The target was an HTH luxR-type domain-containing protein from Sphingobacteriaceae.

Target sequence: MPTLTKFEKLLIKKLKEGKTQREISEDFFTEGIKPHSLSSVEKHLTTLRAKFGAKTMFHLGVMVARNKAV

Starting nanobody, numbered sequentially along the chain: QVQLVESGGSLVQPGGSLRLSCAASGRTSIIQTVGWFRQAPGKEREFVAAIILSDGSTNYADSAKGRFTLSRDNTKNTVYLQMNSLKPDDTAVYYCAAAEIIIDGRNERLYDYWGQGTQVTVSS

Here is the predicted structure of the unmutated complex.
């Protein structure tokens, strides 16, 4: 289990809800969570994939689904 | 975890000034945002001000703008709320709160840690 920031845990939560990157950006803006720009969300998703050793968003989804700690 | 301790609350006359302190201890490196809230008797707790520690940017409630100023001392893990031109309506218990994420600070539900509060009383 890689070490995740609270922001990264929120990203995973939104992804599990079926949200697109744009929808995550919009949700964070509405909720007052920063960063919330689409480019910032994309950058953090890249970091998140690297932490899991995932090459694609689908690969990340598989790894997250197998890891019951998230 | 993180522990927050407020101090500096006291009785002051209208027009007076106070500086509140919020000292953080424990795993302070995870704190991204510090906020101040207040609750007057019989009222809901309301946002006062917040500071984002990474860049020092601040947000203030309308009731605080122009009178209250947030600052910080990173060497002491302490955030200060300087309150000037105090009015009886400012009488409340003031709470410090901290979040592990960067937020604009207004939504109290996004804060992870809370202090126990310090009483500010503005009375002639």
């Amino acid at each position: 289990m890689p070490t995740l920031t609270k922001f990264e845990k929120l990203l995973i939560k939104k992804l599990k809800e079926g949200k697109t990157q744009r929808e995550i950006s919009e949700d964070f803006f509405t909720e007052g969570i920063k960063p919330h720009s689409l480019s910032s969300v994309e950058k953090h998703l890249t970091t998140l994939r690297a932490k899991f050793g995932a090459k694609t968003m689908f690969h990340l989804g598989v790894m997250v689904a197998r890891n019951k700690a998230v | 975890q993180v522990q927050l301790v407020e101090s500096g609350g006291s009785l002051v006359q209208p027009g007076g000034s106070l500086r509140l302190s919020c000292a953080a201890s424990g795993r302070t490196s995870i704190i991204q945002t510090v906020g101040w809230f207040r609750q007057a008797p019989g009222k809901e707790r309301e946002f006062v001000a917040a500071i984002i520690l990474s860049d020092g940017s601040t947000n203030y409630a309308d009731s605080a703008k122009g009178r209250f100023t947030l600052s910080r001392d990173n060497t002491k893990n302490t955030v200060y709320l300087q309150m000037n031109s105090l009015k009886p309506d400012d009488t409340a218990v003031y709470y410090c709160a901290a979040a592990e994420i960067i937020i604009d600070g207004r939504n109290e539900r996004l804060y992870d840690y809370w202090g126990q509060g310090t009483q500010v009383t503005v009375s002639s």

Every structure and effect described here came from computation, and none was measured.

## Mutant 1: positions 101 and 109

With Ile101 to Val and Arg109 to Glu, the nanobody was predicted to bind less avidly than the starting design, which remained the reference. In its CDR3 loop, Ile101 had rested against the target's Lys6, Phe7, Leu10 and Ile33, while Arg109 had no stable partner. The mutant could not be placed reliably on the target, and the shorter side chain and reversed charge could not be judged separately.

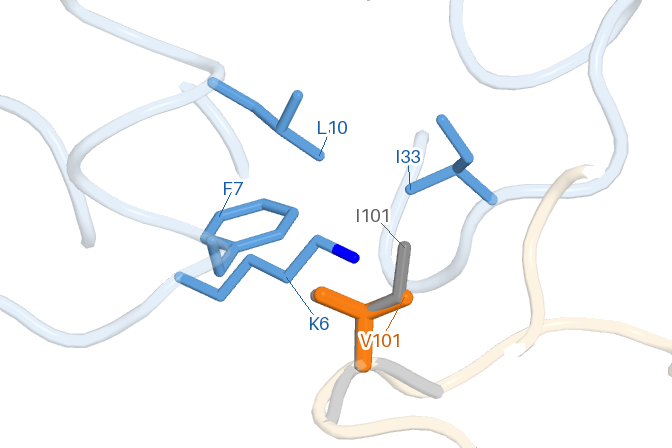
Ile101 to Val, overlaid on the earlier pose, with the old side chain gray, the new one orange and target Lys6, Phe7, Leu10 and Ile33 blue. These views use one predicted model apiece and draw its polar contacts as dashes; the text goes by what most predictions agree on, which may be fewer bonds.

## Mutant 2: positions 103 and 107

Ile103 to Thr with Asn107 to Leu seemed to enhance predicted affinity. In CDR3, Ile103 had lain against the target's Gly32 and Ile33; threonine instead hydrogen-bonded to the Gly32 backbone, a natural partner for a hydroxyl. Asn107 had made no lasting contact, whereas leucine leaned on target Glu31, which also gained a salt bridge from binder Arg109. Either substitution could have helped, and both entered the reference.

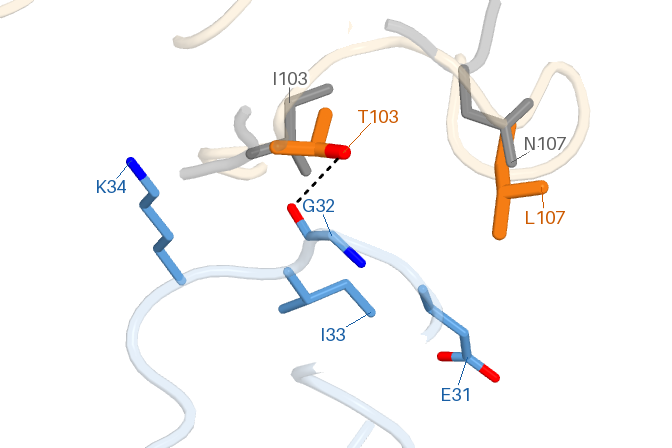
Ile103 to Thr and Asn107 to Leu beside target Glu31, Gly32, Ile33 and Lys34.

## Mutant 3: position 110

For Leu110 to Tyr, also in CDR3, the prediction was that binding went up. Leucine had touched only the target's Ile33. Tyrosine reached Leu10 and Glu31 as well and hydrogen-bonded to Glu31, although binder Ile101 lost touch with Leu10. A ring tipped with a hydroxyl plausibly suited this meeting of nonpolar and acidic side chains. Tyr110 was carried forward.

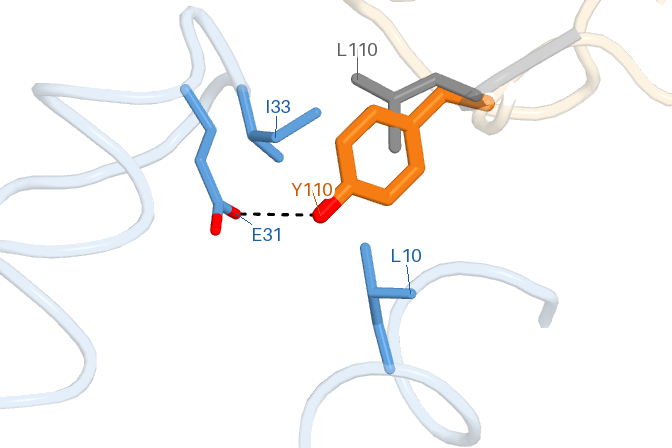
Leu110 to Tyr with target Leu10, Glu31 and Ile33.

## Mutant 4: position 107

With Leu107 to Lys, the modelled interaction suffered. Lysine lay against the target's Glu31 as leucine had, but formed no salt bridge, and the one from binder Arg109 disappeared. Target Leu10 also exchanged its contact with binder Tyr110 for one with Ile101. The added charge may have disturbed an existing pairing without supplying its own.

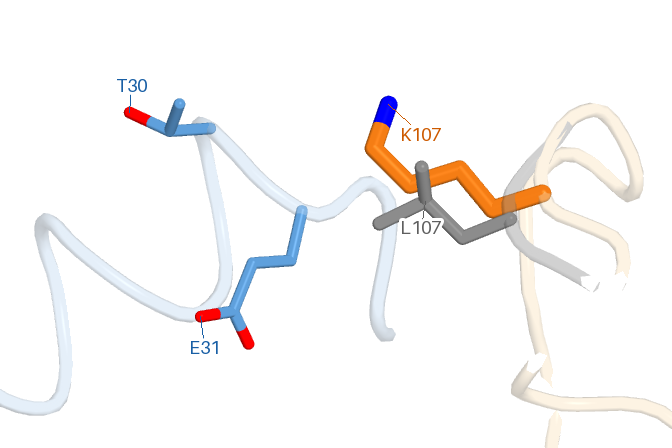
Leu107 to Lys near target Thr30 and Glu31.

## Mutant 5: position 107

Leu107 to Met was expected to make the nanobody a looser binder than the reference. Both residues pressed against target Glu31, so the contacts offered no explanation. Like lysine, methionine is unbranched and flexible, and may have fitted less snugly than leucine.

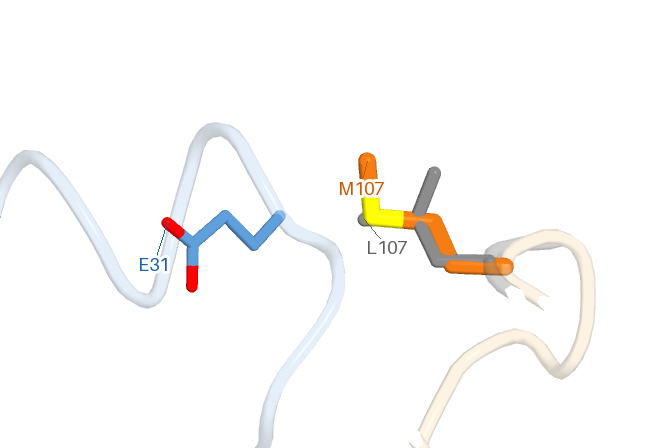
Leu107 to Met against target Glu31.

## Mutant 6: position 102

The Ile102 to Gln mutant was predicted to bind about as well as the reference, which stayed unchanged. This CDR3 residue kept its main-chain hydrogen bond with the target's Lys34, a bond that needs no particular side chain. Its packing against Lys34 was lost, but binder Ile52 now touched that residue, perhaps in compensation.

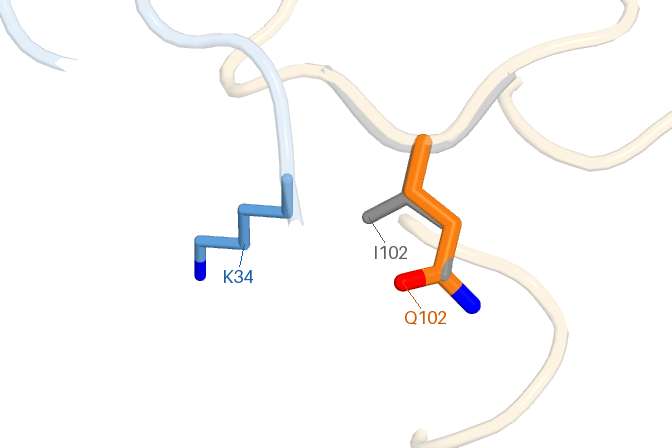
Ile102 to Gln beside target Lys34.

## Mutant 7: position 110

Tyr110 to Arg appeared to diminish computed affinity sharply, and no dependable bound structure emerged. Arginine might in principle have paired with the target's Glu31, but it was probably a poor replacement for the ring that had also covered Leu10 and Ile33.

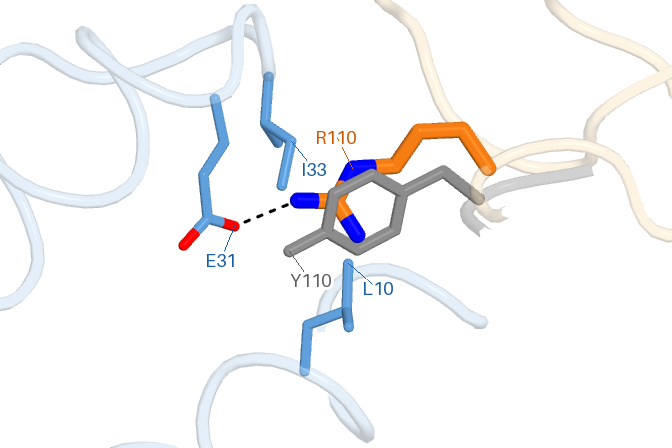
Tyr110 to Arg with target Leu10, Glu31 and Ile33.

## Mutant 8: position 110

For Tyr110 to Asp, predicted binding was far down, and the pose was again uncertain. Aspartate was presumably too short and polar to cover the target's Leu10 and Ile33, and Glu31 could have repelled it. That both charges fared badly pointed to a need for largely nonpolar bulk.

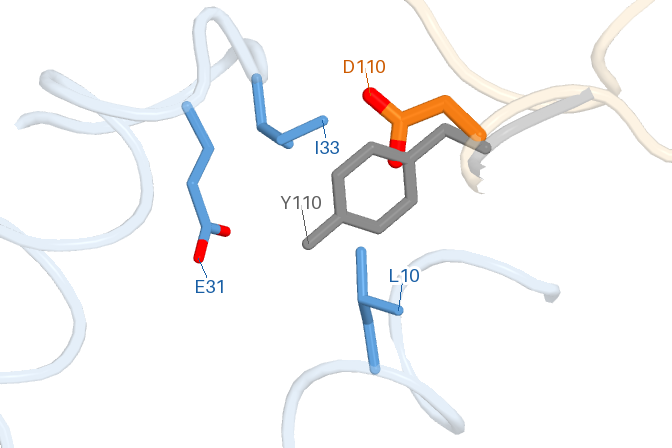
Tyr110 to Asp, overlaid on the earlier pose, with target Leu10, Glu31 and Ile33.

## Mutant 9: positions 102 and 110

When Ile102 to Asp was combined with Tyr110 to Lys, the modelled interaction suffered greatly. No reliable pose showed whether aspartate could pair with the target's Lys34, or lysine with Glu31. Losing the tyrosine could have sufficed, given the earlier charged replacements, so little was learned about Asp102.

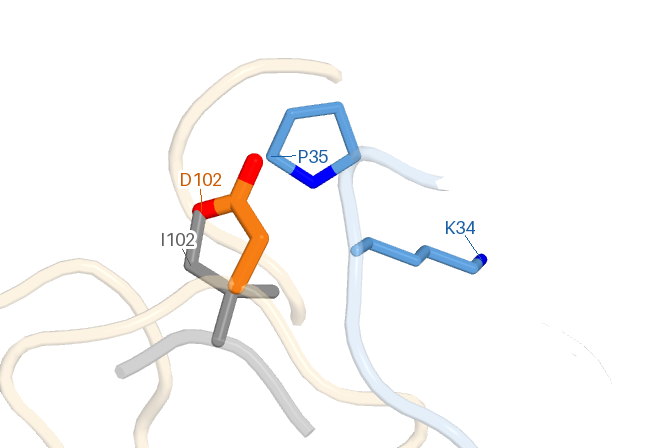
Ile102 to Asp near target Lys34 and Pro35.

## Mutant 10: position 102

Ile102 to Leu gave what was predicted to be a looser binder. Like glutamine, leucine kept the backbone hydrogen bond to target Lys34 and lost the packing against it, but this time binder Ile52 did not step in. That difference may have mattered; nonpolar character alone was apparently not enough.

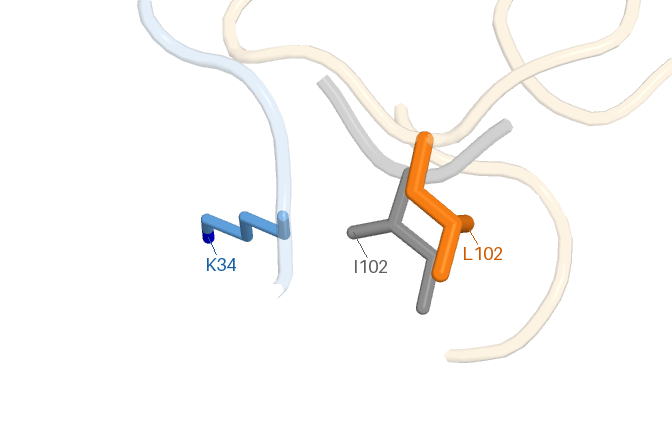
Ile102 to Leu beside target Lys34.

## Mutant 11: positions 101 and 112

The mutant carrying Ile101 to Asn and Asp112 to Glu was expected to bind far less avidly than the reference. Ile101 had nestled against the target's Lys6, Phe7 and Ile33, and Asp112, in CDR3, had formed a salt bridge with Lys6. A polar amide seemed ill suited to that largely nonpolar patch, but the pose was uncertain and this mutant could not separate the two substitutions.

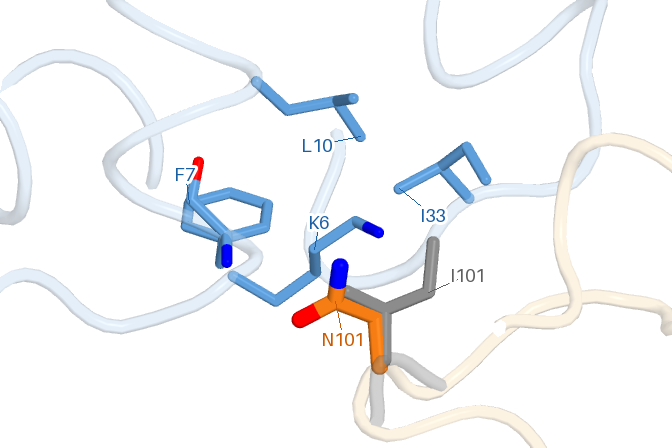
Ile101 to Asn, overlaid on the earlier pose, with target Lys6, Phe7, Leu10 and Ile33.

## Mutant 12: positions 100 and 107

Glu100 to Asp with Leu107 to Val seemed to cut predicted affinity severely. Glu100, in CDR3, had lain along the target's Lys6, and Leu107 against Glu31. Each substitution preserved chemical character but shortened the reach. With no trustworthy pose, the loss could not be assigned to either.

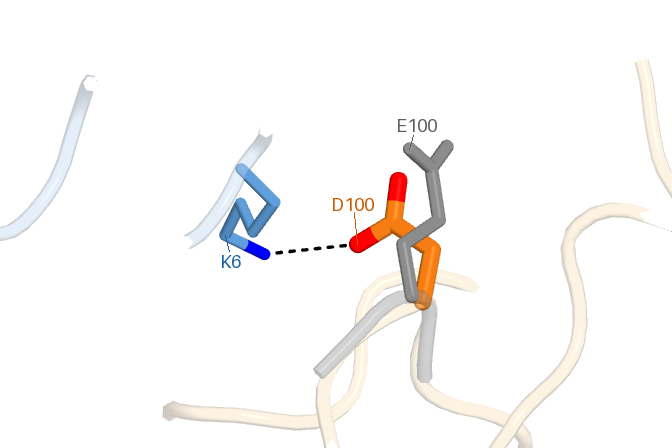
Glu100 to Asp near target Lys6.

## Mutant 13: positions 100 and 103

For Glu100 to Asp with Thr103 to Ile, computed binding fell steeply. Asp100 still touched the target's Lys6. The restored isoleucine met Ile33 but, lacking a hydroxyl, gave up threonine's hydrogen bond to the Gly32 backbone. That was a plausible cost, although Asp100, shared with the previous mutant, also remained suspect.

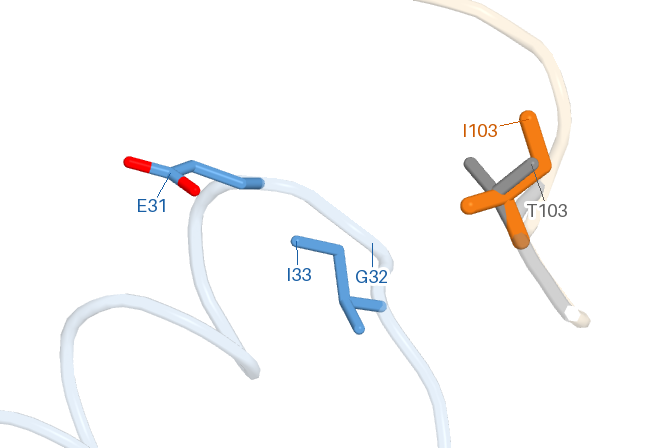
Thr103 to Ile with target Glu31, Gly32 and Ile33.

## Mutant 14: positions 101 and 112

With Ile101 to Phe and Asp112 to Tyr, the predicted interaction suffered heavily, and the binder's placement was unreliable. Tyrosine removed the charge that had paired with target Lys6, while phenylalanine may have crowded the space beside Phe7 and Ile33. Either could have been responsible.

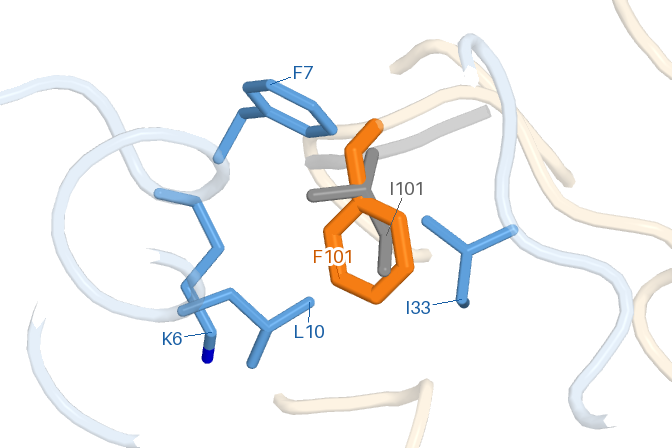
Ile101 to Phe, overlaid on the earlier pose, with target Lys6, Phe7, Leu10 and Ile33.

## Mutant 15: position 112

Asp112 to Glu alone was expected to loosen binding relative to the reference. Glutamate kept the salt bridge with target Lys6 and even added packing against it, so the contacts did not account for the decline. The loss was milder than in mutant 11, suggesting that Asn101 had done additional harm there.

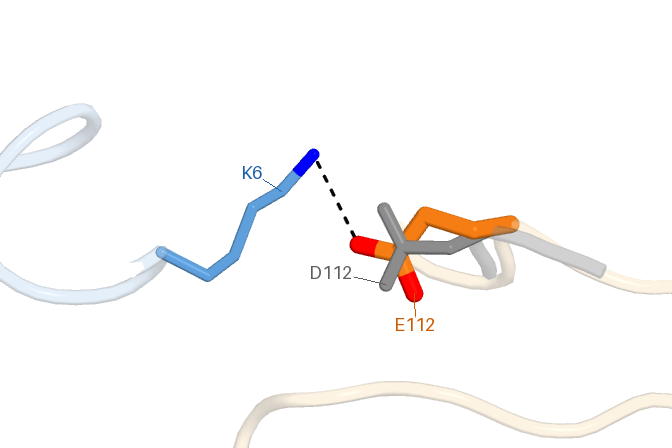
Asp112 to Glu beside target Lys6.

## Mutant 16: position 104

The Asp104 to Ser mutant was predicted to bind much less avidly than the reference. This CDR3 position retained its backbone hydrogen bond with the target's Gly32 but no longer packed against it. So small a change in contacts hardly explained so large an effect; aspartate may also have helped to shape the binder's loop.

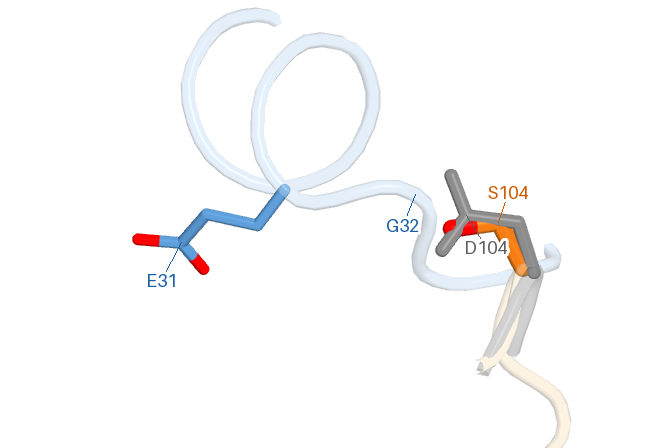
Asp104 to Ser near target Glu31 and Gly32.

## Mutant 17: position 101

Ile101 to Leu seemed to enhance modelled affinity. Leucine kept the contacts with the target's Lys6 and Phe7 and traded Ile33 for Leu10, while binder Tyr110 still covered Ile33. Branching farther from the backbone probably let a side chain of the same size sit better against the target helix. Leu101 joined the reference.

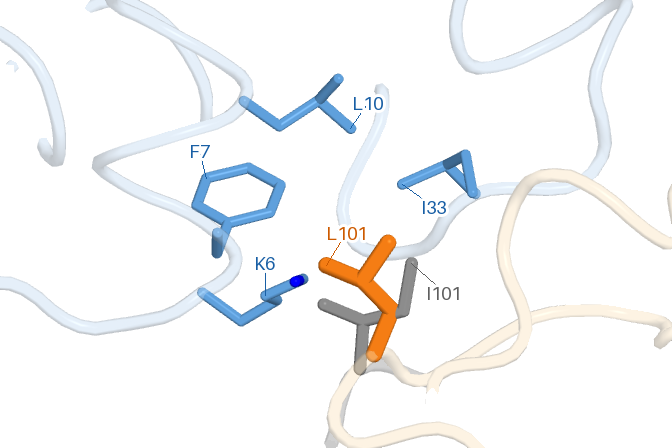
Ile101 to Leu with target Lys6, Phe7, Leu10 and Ile33.

## Mutant 18: position 104

For Asp104 to Tyr, predicted binding dropped sharply. Tyrosine preserved the backbone hydrogen bond and packing at target Gly32, reached Lys34 and His36, and hydrogen-bonded to His36. The richer contacts left the loss unexplained. Since serine had also fared badly, aspartate's charge or its influence on loop shape may have been what mattered.

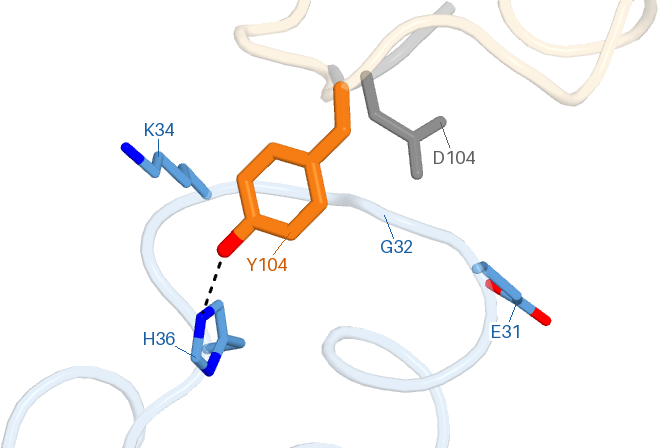
Asp104 to Tyr with target Glu31, Gly32, Lys34 and His36.

## What the predictions favored

The best design was mutant 17, which carried Leu101, Thr103, Leu107 and Tyr110. It had a confidently modelled interface and was predicted to bind far better than the starting nanobody.

Final sequence: QVQLVESGGSLVQPGGSLRLSCAASGRTSIIQTVGWFRQAPGKEREFVAAIILSDGSTNYADSAKGRFTLSRDNTKNTVYLQMNSLKPDDTAVYYCAAAELITDGRLERYYDYWGQGTQVTVSS

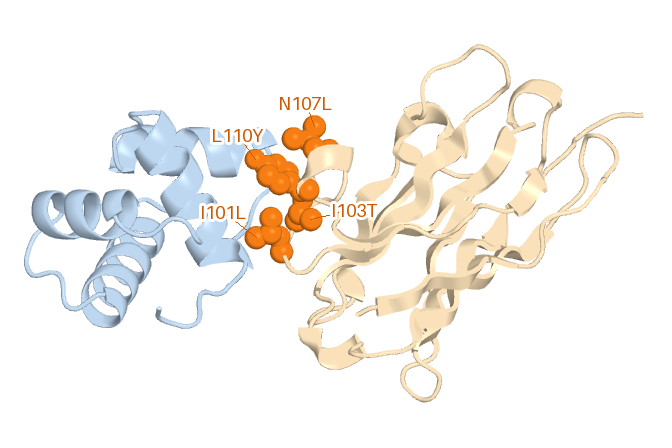
The final complex, with the target pale blue, the binder pale orange and the substituted side chains as orange spheres.

CDR3 carried the interface. Against the target helix bearing Lys6, Phe7 and Leu10, the predictions favored leucine at binder position 101 and the short acid Asp112 paired with Lys6. Glu100 was best kept, though it was never changed alone. Tyr110 spanned target Leu10, Ile33 and Glu31, with Leu107 and Arg109 also engaging Glu31.

Along the target loop from Gly32 to Lys34, the favored design used backbone hydrogen bonds from positions 102 and 104 and a small hydroxyl side chain at 103, whose benefit was never isolated. Position 102 accepted isoleucine or glutamine, whereas 104 preferred aspartate.

The predictions argued against charge at 110, lysine or methionine at 107, leucine at 102, a longer acid at 112, and serine or tyrosine at 104. Neither a complementary charge nor additional contacts guaranteed better predicted binding.